# Mutating a minibinder against bacterial 8-oxo-dGTP diphosphatase

The target is a bacterial 8-oxo-dGTP diphosphatase.

Target sequence: MKHYEVVAAVFTDEQDRIYCARRKNDGELASKWEFPGGKIEAGETSEEALIREIKEELSADIEVLDYITTVNHQYTSFKLTMHAYYTKIKKGNLVLSEHTGEKWLKRKDLMTLDWAPADIPIVEILMKNMG

Starting binder sequence: MDEEDKDTVILFEKTFEYFLEAFEEGDDEAVEHLADALFERFARYISRVGEEARRILYTYALMMERLIAEMRRRRQ

Predicted structure:
């Protein structure tokens, strides 16, 4: 069974809202909501992978801030280890390329979204932490 | 129960926990938002999950309906 190691970016805005992105409608996690990110490639640090992935997926230059948590999750077809970090936009605006939707939500409203299972622990941390 | 059903049930359980917290706090706006999300999710998943998961989802839906009715009755 394949095991992926990934990173996830948590963006906050001036109103402490959280950026949420909706996955494409294909595969096991079709149309689920997630924090944007992707696989760590050979020779990359988590920070390097985040910067690359967000540039590719959302056309933004970012600063990687505090570590949030690491999630280990068993999906039907693969295992996932995900390292989540707070991030800040340095340059550009978040522009969807592969995701089918986006929302900026208040922390108290995060559980209204149909989250990918591995993202739920991150959501719970965000809902319990006010900053 | 298979992994997809487990993941679906977990999402319902977690969302219901926050719904119940909002209900106990008297946060009617949050109650309405979380209830809408749970009912929409129920409609999406009820025909796609196995029998065990379906029973669990029905239990959450019934509990939520009763609490919403109580919330609305208290406002009168």
């Amino acid at each position: 069974m394949k095991h992926y190691e990934v990173v996830a970016a948590v963006f906050t805005d001036e109103q402490d809202r959280i950026y949420c992105a909706r996955r494409k409608n294909d595969g096991e996690l079709a149309s689920k909501w997630e924090f944007p990110g992707g696989k760590i490639e050979a020779g990359e640090t988590s920070e390097e992978a985040l910067i690359r992935e967000i540039k590719e997926e959302l056309s933004a230059d970012i600063e990687v801030l505090d570590y949030i948590t690491t999630v280990n999750h068993q999906y039907t077809s693969f295992k996932l280890t995900m390292h989540a970090y707070y991030t800040k936009i340095k340059k550009g605006n978040l522009v969807l390329s592969e995701h089918t939707g986006e929302k900026w939500l208040k922390r108290k409203d995060l559980m209204t979204l149909d989250w990918a299972p591995a993202d739920i622990p991150i959501v719970e941390i965000l809902m319990k932490n006010m900053g | 129960m298979d992994e997809e059903d487990k993941d679906t049930v977990i999402l319902f359980e977690k969302t219901f926990e926050y719904f119940l917290e909002a209900f106990e706090e008297g946060d009617d706006e949050a109650v309405e938002h979380l209830a809408d999300a749970l009912f929409e999710r129920f409609a999406r998943y009820i025909s796609r999950v196995g029998e065990e998961a379906r029973r669990i989802l029905y239990t959450y839906a019934l509990m939520m309906e009763r609490l919403i009715a109580e919330m609305r009755r208290r406002r009168q």

All structures and binding effects described here are computed predictions, not experimental measurements.

## Step 1: T15L

T15, in the binder's first helix, rests against target M111. With leucine in its place, predicted affinity stays about level. L15 also meets M111, while binder L11 and R41 lose contacts, so the extra hydrophobic bulk seems to bring no net benefit. The starting sequence remains the working design, the best so far and the basis for the next mutation.

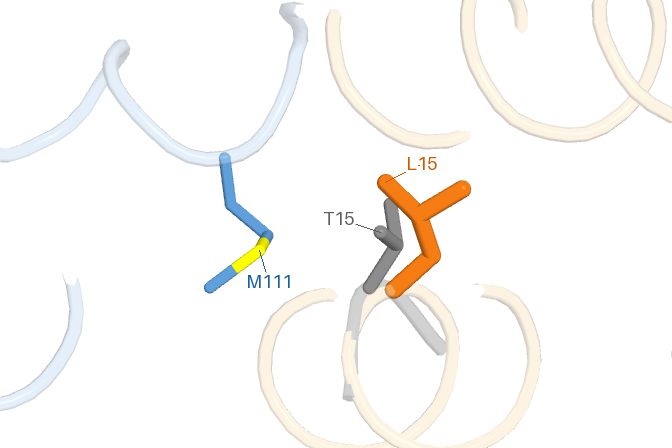
T15L beside target M111, with the old side chain gray, the new one orange and target residues blue. Throughout, dashed lines are the polar contacts of just the one model drawn; a bond that most other predictions lack is treated as absent in the text.

## Step 2: E3H+D7W

In helix 1, E3 grazes target Q74 and T76, while D7 hydrogen-bonds to target H73 and lies against P117. The paired mutations are predicted to reduce affinity and are dropped. The variant cannot be placed reliably on the target. Tryptophan may fit poorly where a small polar residue sat, but the two effects cannot be separated.

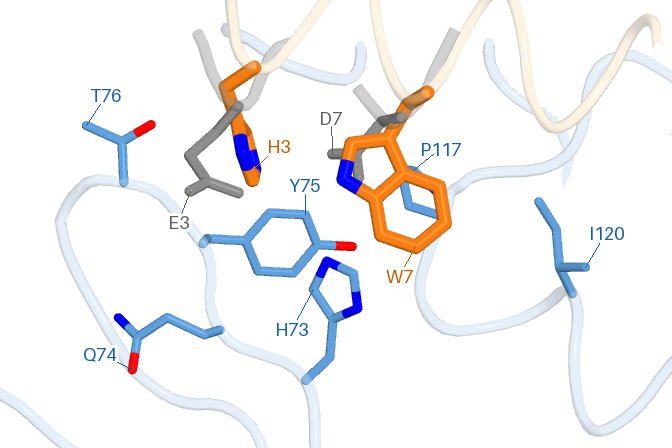
E3H+D7W with target H73, Q74, Y75, T76, P117 and I120.

## Step 3: H33K

H33, in helix 2, hydrogen-bonds to target D109. Compared with the working design, the lysine variant is predicted to bind tighter. K33 forms a salt bridge with D109. Histidine is mostly uncharged at neutral pH, so lysine's full positive charge probably suits the carboxylate better. H33K is carried forward.

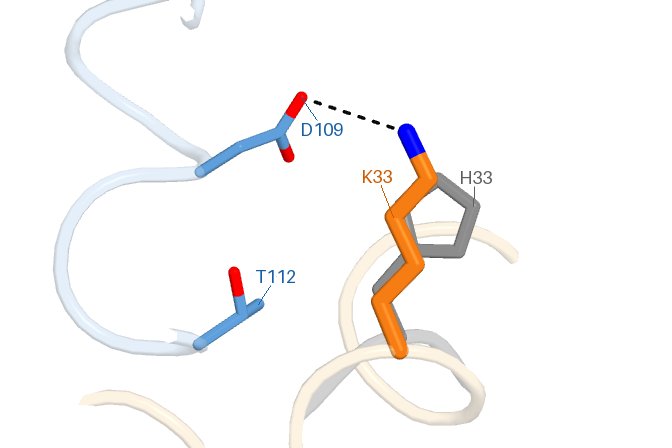
H33K with target D109 and T112.

## Step 4: E3Q

Binder E3 makes only glancing contact with target Q74 and T76. Following E3Q, the binder is expected to bind more strongly. Q3 hydrogen-bonds to the backbone of Q74, a strand residue, and settles against Q74 and Y75, although binder D27 loses its salt bridge to target K108. Unlike a carboxylate, an amide can donate a hydrogen bond, which may explain the gain. E3Q is kept.

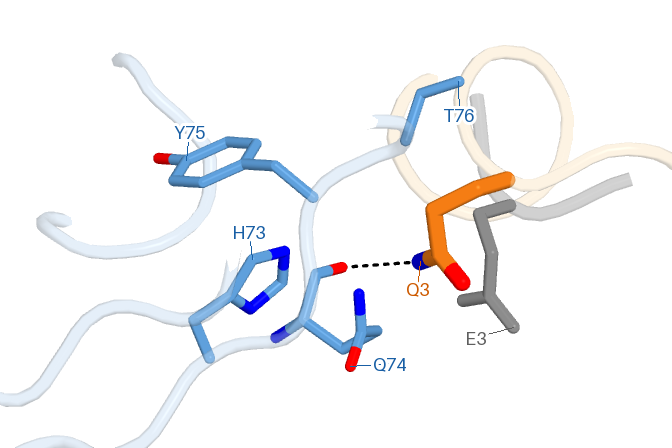
E3Q with target H73, Q74, Y75 and T76.

## Step 5: Y45L

Y45, in helix 2, hydrogen-bonds to target K32 and D114 and leans on D114. The prediction classes Y45L as affinity-reducing. L45 finds no lasting contact, and binder Q3 loses its contacts while K14 and Y18 gain some. Leucine probably lacks the reach and polarity this charged patch calls for. Y45 stays.

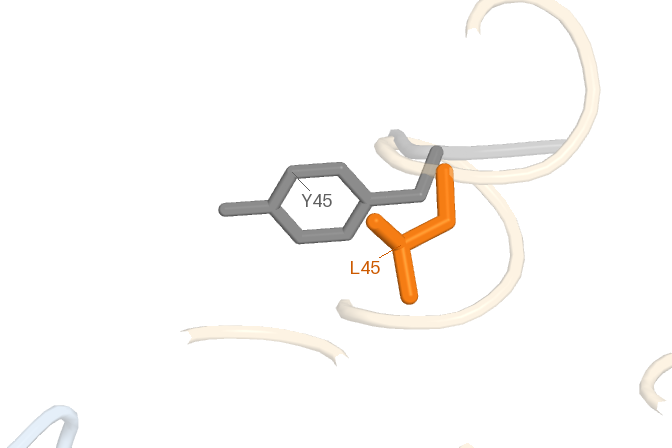
Y45L, with the old binder laid onto the new pose and no target residue near enough to draw.

## Step 6: D7F+L11M

Binder D7 engages target H73 and P117, and L11, a helical turn away, touches target D114 and I120. In this variant, the binder's modelled hold is far weaker. F7 lies against H73, Y75 and P117 without the hydrogen bond, M11 meets target W115 and I120, and binder Q3 disengages. Losing the bond to H73 is a plausible cause, though L11M may contribute. Neither mutation is kept.

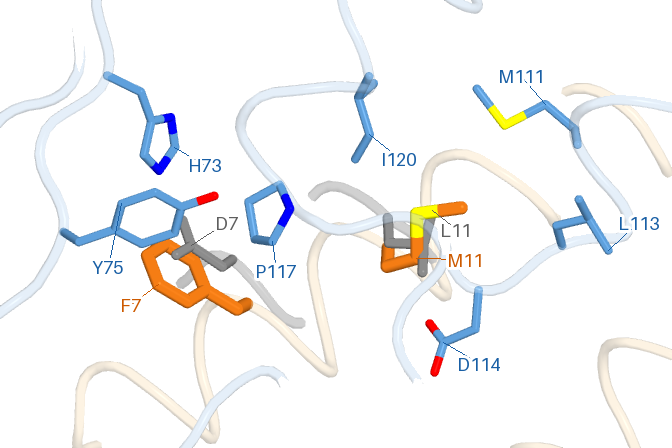
D7F+L11M with target H73, Y75, D114, P117 and I120.

## Step 7: E4P+Y18E

In helix 1, E4 sits against the like-charged target E28, and Y18 contacts target M111 and M127. Predicted affinity falls sharply, and the pair is discarded. No dependable bound arrangement emerges. Proline may disturb the start of the helix, and glutamate would put a negative charge beside the methionines and near target E124. Either could be responsible.

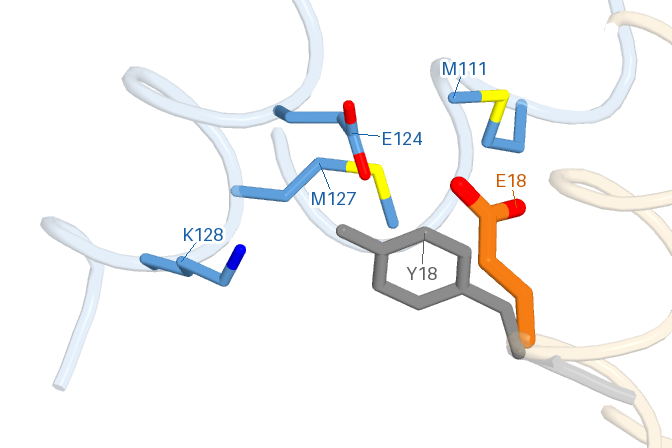
Y18E, laid onto the earlier design's pose, with target M111, E124, M127 and K128.

## Step 8: L34K

L34, in helix 2, makes a hydrophobic contact with target M111. For the modelled complex, L34K is a strongly affinity-reducing change. The binder's position becomes uncertain, so new contacts cannot be assigned. A likely cost is stripping water from a charged group to place it against methionine. L34 is retained.

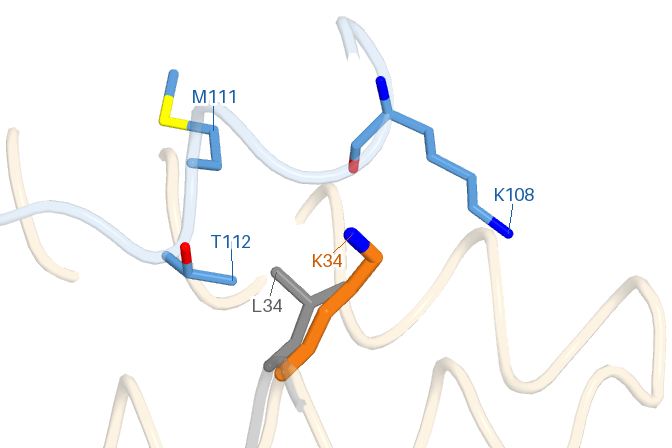
L34K, laid onto the earlier design's pose, with target K108, M111 and T112.

## Step 9: R41N

R41, in helix 2, hydrogen-bonds to the backbone of target M111 and touches D114. Set against the working design, the asparagine variant is predicted to bind far tighter. N41 only brushes D114, so its own contacts do not explain the gain. Elsewhere, binder K14 now meets M111, and binder Y18 touches and hydrogen-bonds to target E124. Removing the long arginine may let helix 1 seat better. R41N joins the working design.

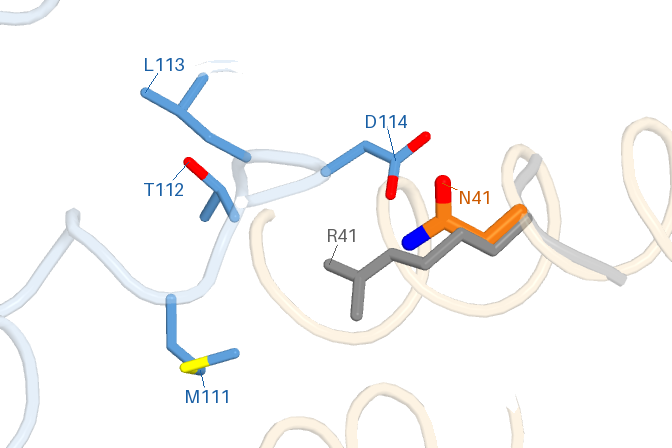
R41N with target M111, T112, L113 and D114.

## Step 10: D7Q

Binder D7, which hydrogen-bonds to target H73 and abuts P117, is now mutated alone. Following D7Q, computed binding is much weaker. Q7 preserves these interactions and adds contact with target Y75, which binder Q3 loses. A hydrogen bond alone therefore seems insufficient, and aspartate's charge, short length or both may matter. D7 stays.

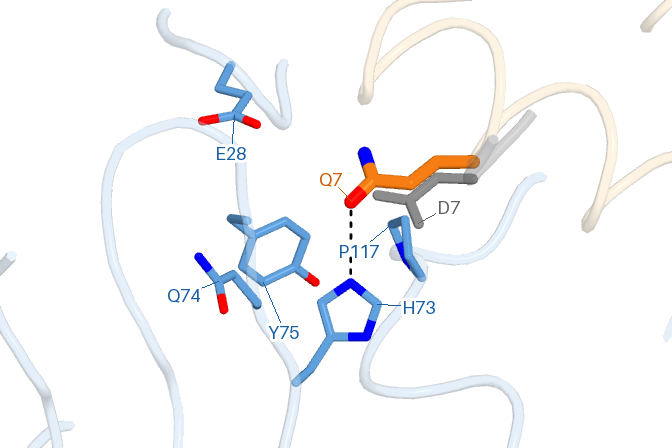
D7Q with target E28, H73, Q74, Y75 and P117.

## Step 11: E4I+D7E

Binder E4 lies against target E28, while binder D7 contacts target H73 and P117. Together, the mutations are predicted to be affinity-reducing. I4 only skims target E28 and T76. E7 keeps aspartate's contacts but brings its charge close to E28, and binder Q3 loses Y75. One repulsion may simply replace another, though neither mutation is tested alone. Both are set aside.

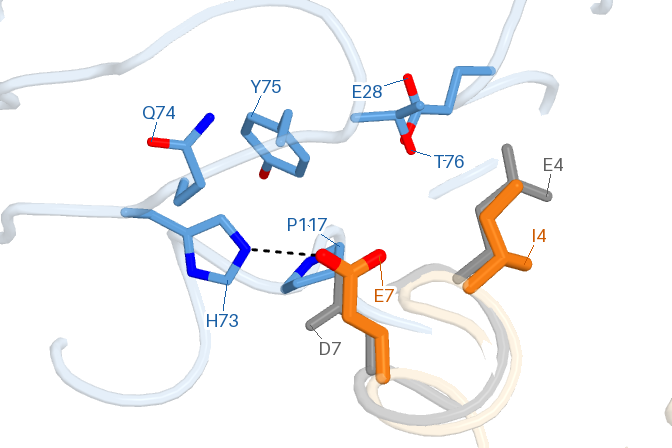
E4I+D7E with target E28, H73, Y75, T76 and P117.

## Step 12: K14L

K14, in helix 1, lies along target M111 and E124 and forms a salt bridge with E124. In the leucine variant, the binder's predicted hold is far weaker. L14 touches E124 but cannot pair with its charge, and binder Y18 loses its hydrogen bond there. Leaving that carboxylate short of polar partners is probably costly. K14 is retained.

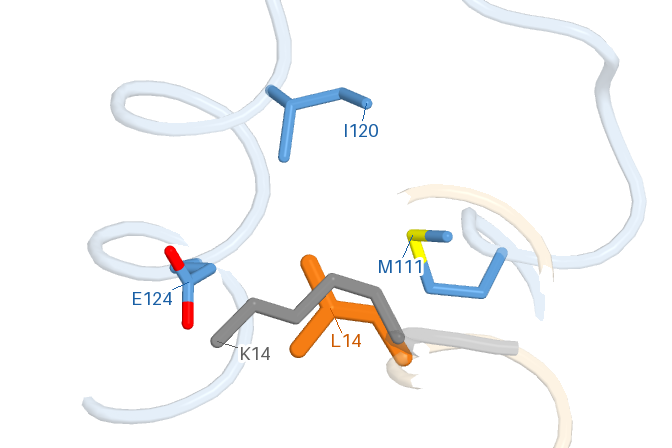
K14L with target M111, I120 and E124.

## Step 13: Y45Q

Binder Y45 links target K32 and D114 through hydrogen bonds. With glutamine here, predicted affinity drops steeply. Q45 scarcely reaches K32, binder Y18 lets go of target E124, and binder D27 loses its salt bridge to target K108. Polarity apparently cannot substitute for tyrosine's long, rigid ring. The working design is unchanged.

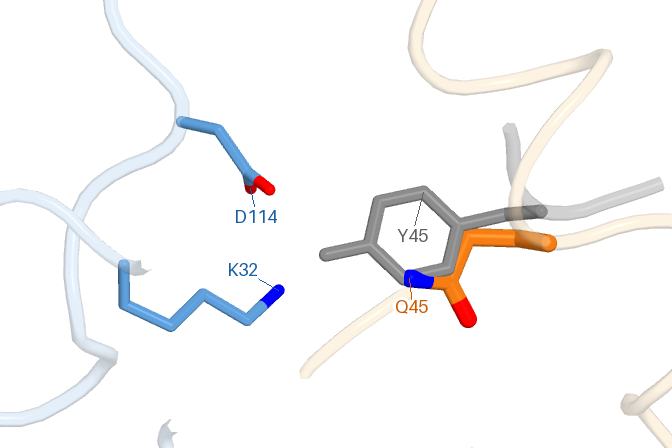
Y45Q with target K32 and D114.

## Step 14: Y18F

Binder Y18 covers target M111, E124 and M127 and hydrogen-bonds to E124. In the modelled complex, removing its hydroxyl is roughly affinity-neutral. F18 covers the same residues plus target K128, and binder K14 gains contact with target I120. The ring seems to matter more than the hydrogen bond. With no clear gain, Y18 stays.

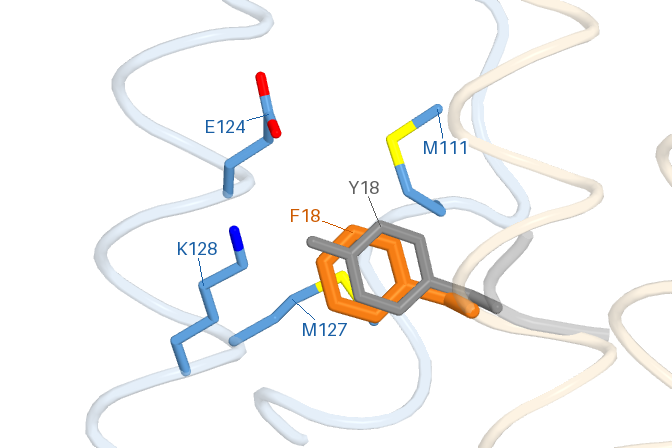
Y18F with target M111, E124, M127 and K128.

## Step 15: I10V+E17K

In helix 1, I10 has no consistent target contact, and E17 sits near the like-charged target E124. Relative to the working design, the variant is expected to bind tighter. K17 forms a salt bridge with E124, V10 lightly touches target I120, and binder K14 also gains contact with I120. Turning repulsion into attraction is an appealing explanation, but the credit belongs to the pair. Both mutations are carried forward.

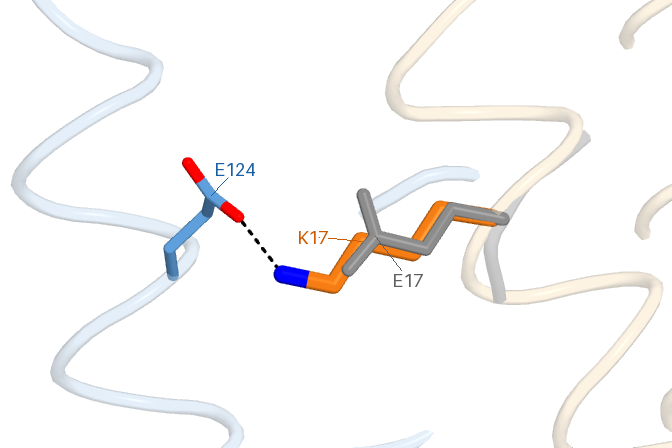
E17K with target E124.

## Step 16: K14L

Binder K14 now contacts target M111, I120 and E124, and shares E124 as a salt-bridge partner with binder K17. Following K14L in this background, the binder is predicted to bind more weakly. L14 still touches M111 and E124 but loses I120 and the salt bridge. The penalty is milder than in step 12, perhaps because K17 partly compensates. K14 stays.

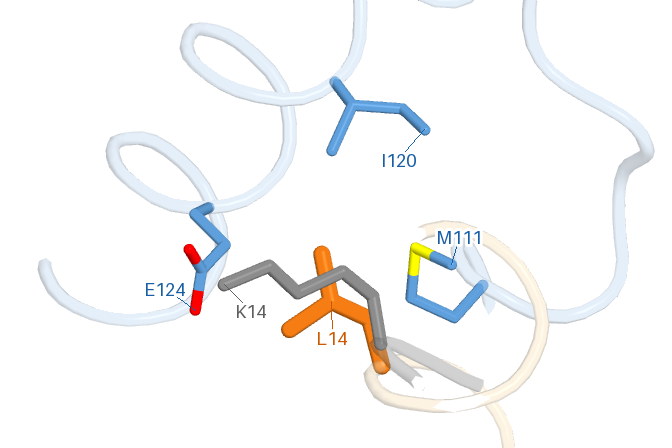
K14L with target M111, I120 and E124.

## Step 17: Y45N

Binder Y45 still hydrogen-bonds to target K32 and D114. The prediction marks Y45N as strongly affinity-reducing. N45 makes no stable contact with the target, although binder R44 now leans on D114. Like leucine and glutamine, asparagine seems too short to take over tyrosine's role. The mutation is dropped.

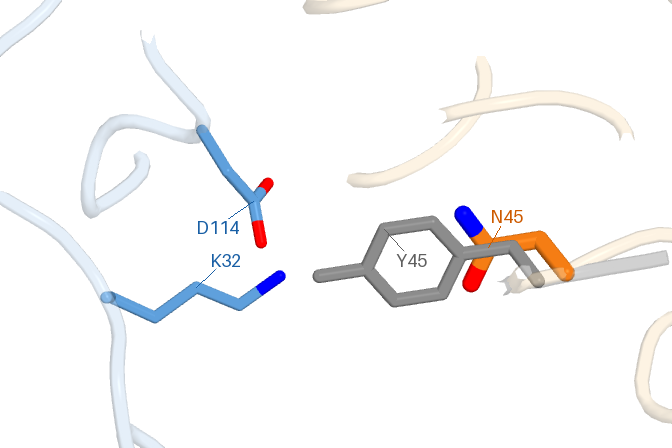
Y45N with target K32 and D114.

## Step 18: Y18I

Binder Y18 spans target M111, E124 and M127, with a hydrogen bond to E124. In the isoleucine variant, the binder's computed hold is much weaker. I18 keeps the methionines but misses E124, while binder K17 loses its salt bridge and K14 its contact with M111. Since phenylalanine is tolerated, the site probably favors a broad aromatic face over a shorter, branched side chain. Y18 is retained.

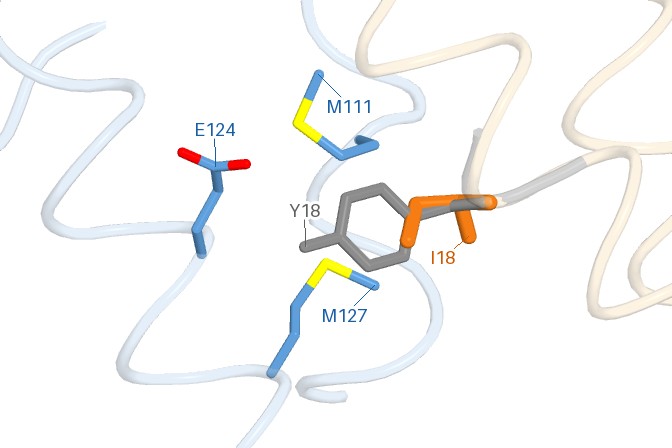
Y18I with target M111, E124 and M127.

## The final design

The best design carries E3Q+I10V+E17K+H33K+R41N and is predicted to bind far better than the start, with a confidently modelled interface.

Final binder sequence: MDQEDKDTVVLFEKTFKYFLEAFEEGDDEAVEKLADALFENFARYISRVGEEARRILYTYALMMERLIAEMRRRRQ

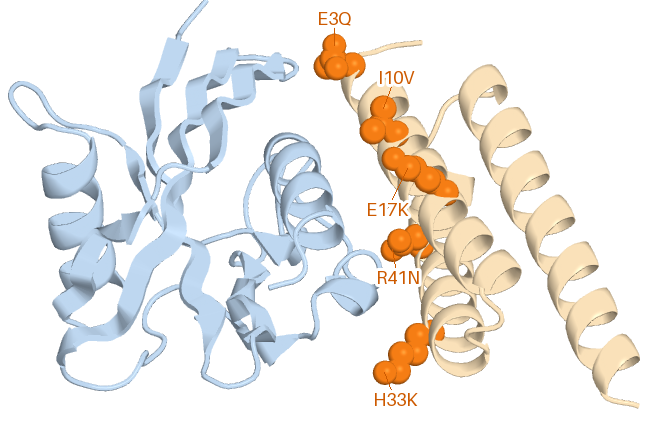
The whole final complex, with the target pale blue, the binder pale orange and side chains that differ from the start as orange spheres.

## What this target wants from a binder

The predictions favor nonpolar contact around target M111, T112, I120 and M127, supplied by binder L11, Y18, L34 and A37, with an aromatic ring at position 18. Around this patch they favor complementary charges: binder K14 and K17 facing target E124, and binder K33 facing target D109. Binder R44 and D27 also form salt bridges, with target D114 and K108 respectively, though neither is tested by mutation.

At the binder's other polar positions, shape appears to count as much as chemistry. The preferred set is glutamine at 3 for the backbone of target Q74, aspartate at 7 for target H73, tyrosine at 45 for target K32 and D114, and asparagine rather than arginine at 41.

The predictions argue against enlarging binder D7, shortening Y45, replacing K14 with leucine, removing the ring at 18 or putting lysine in place of L34.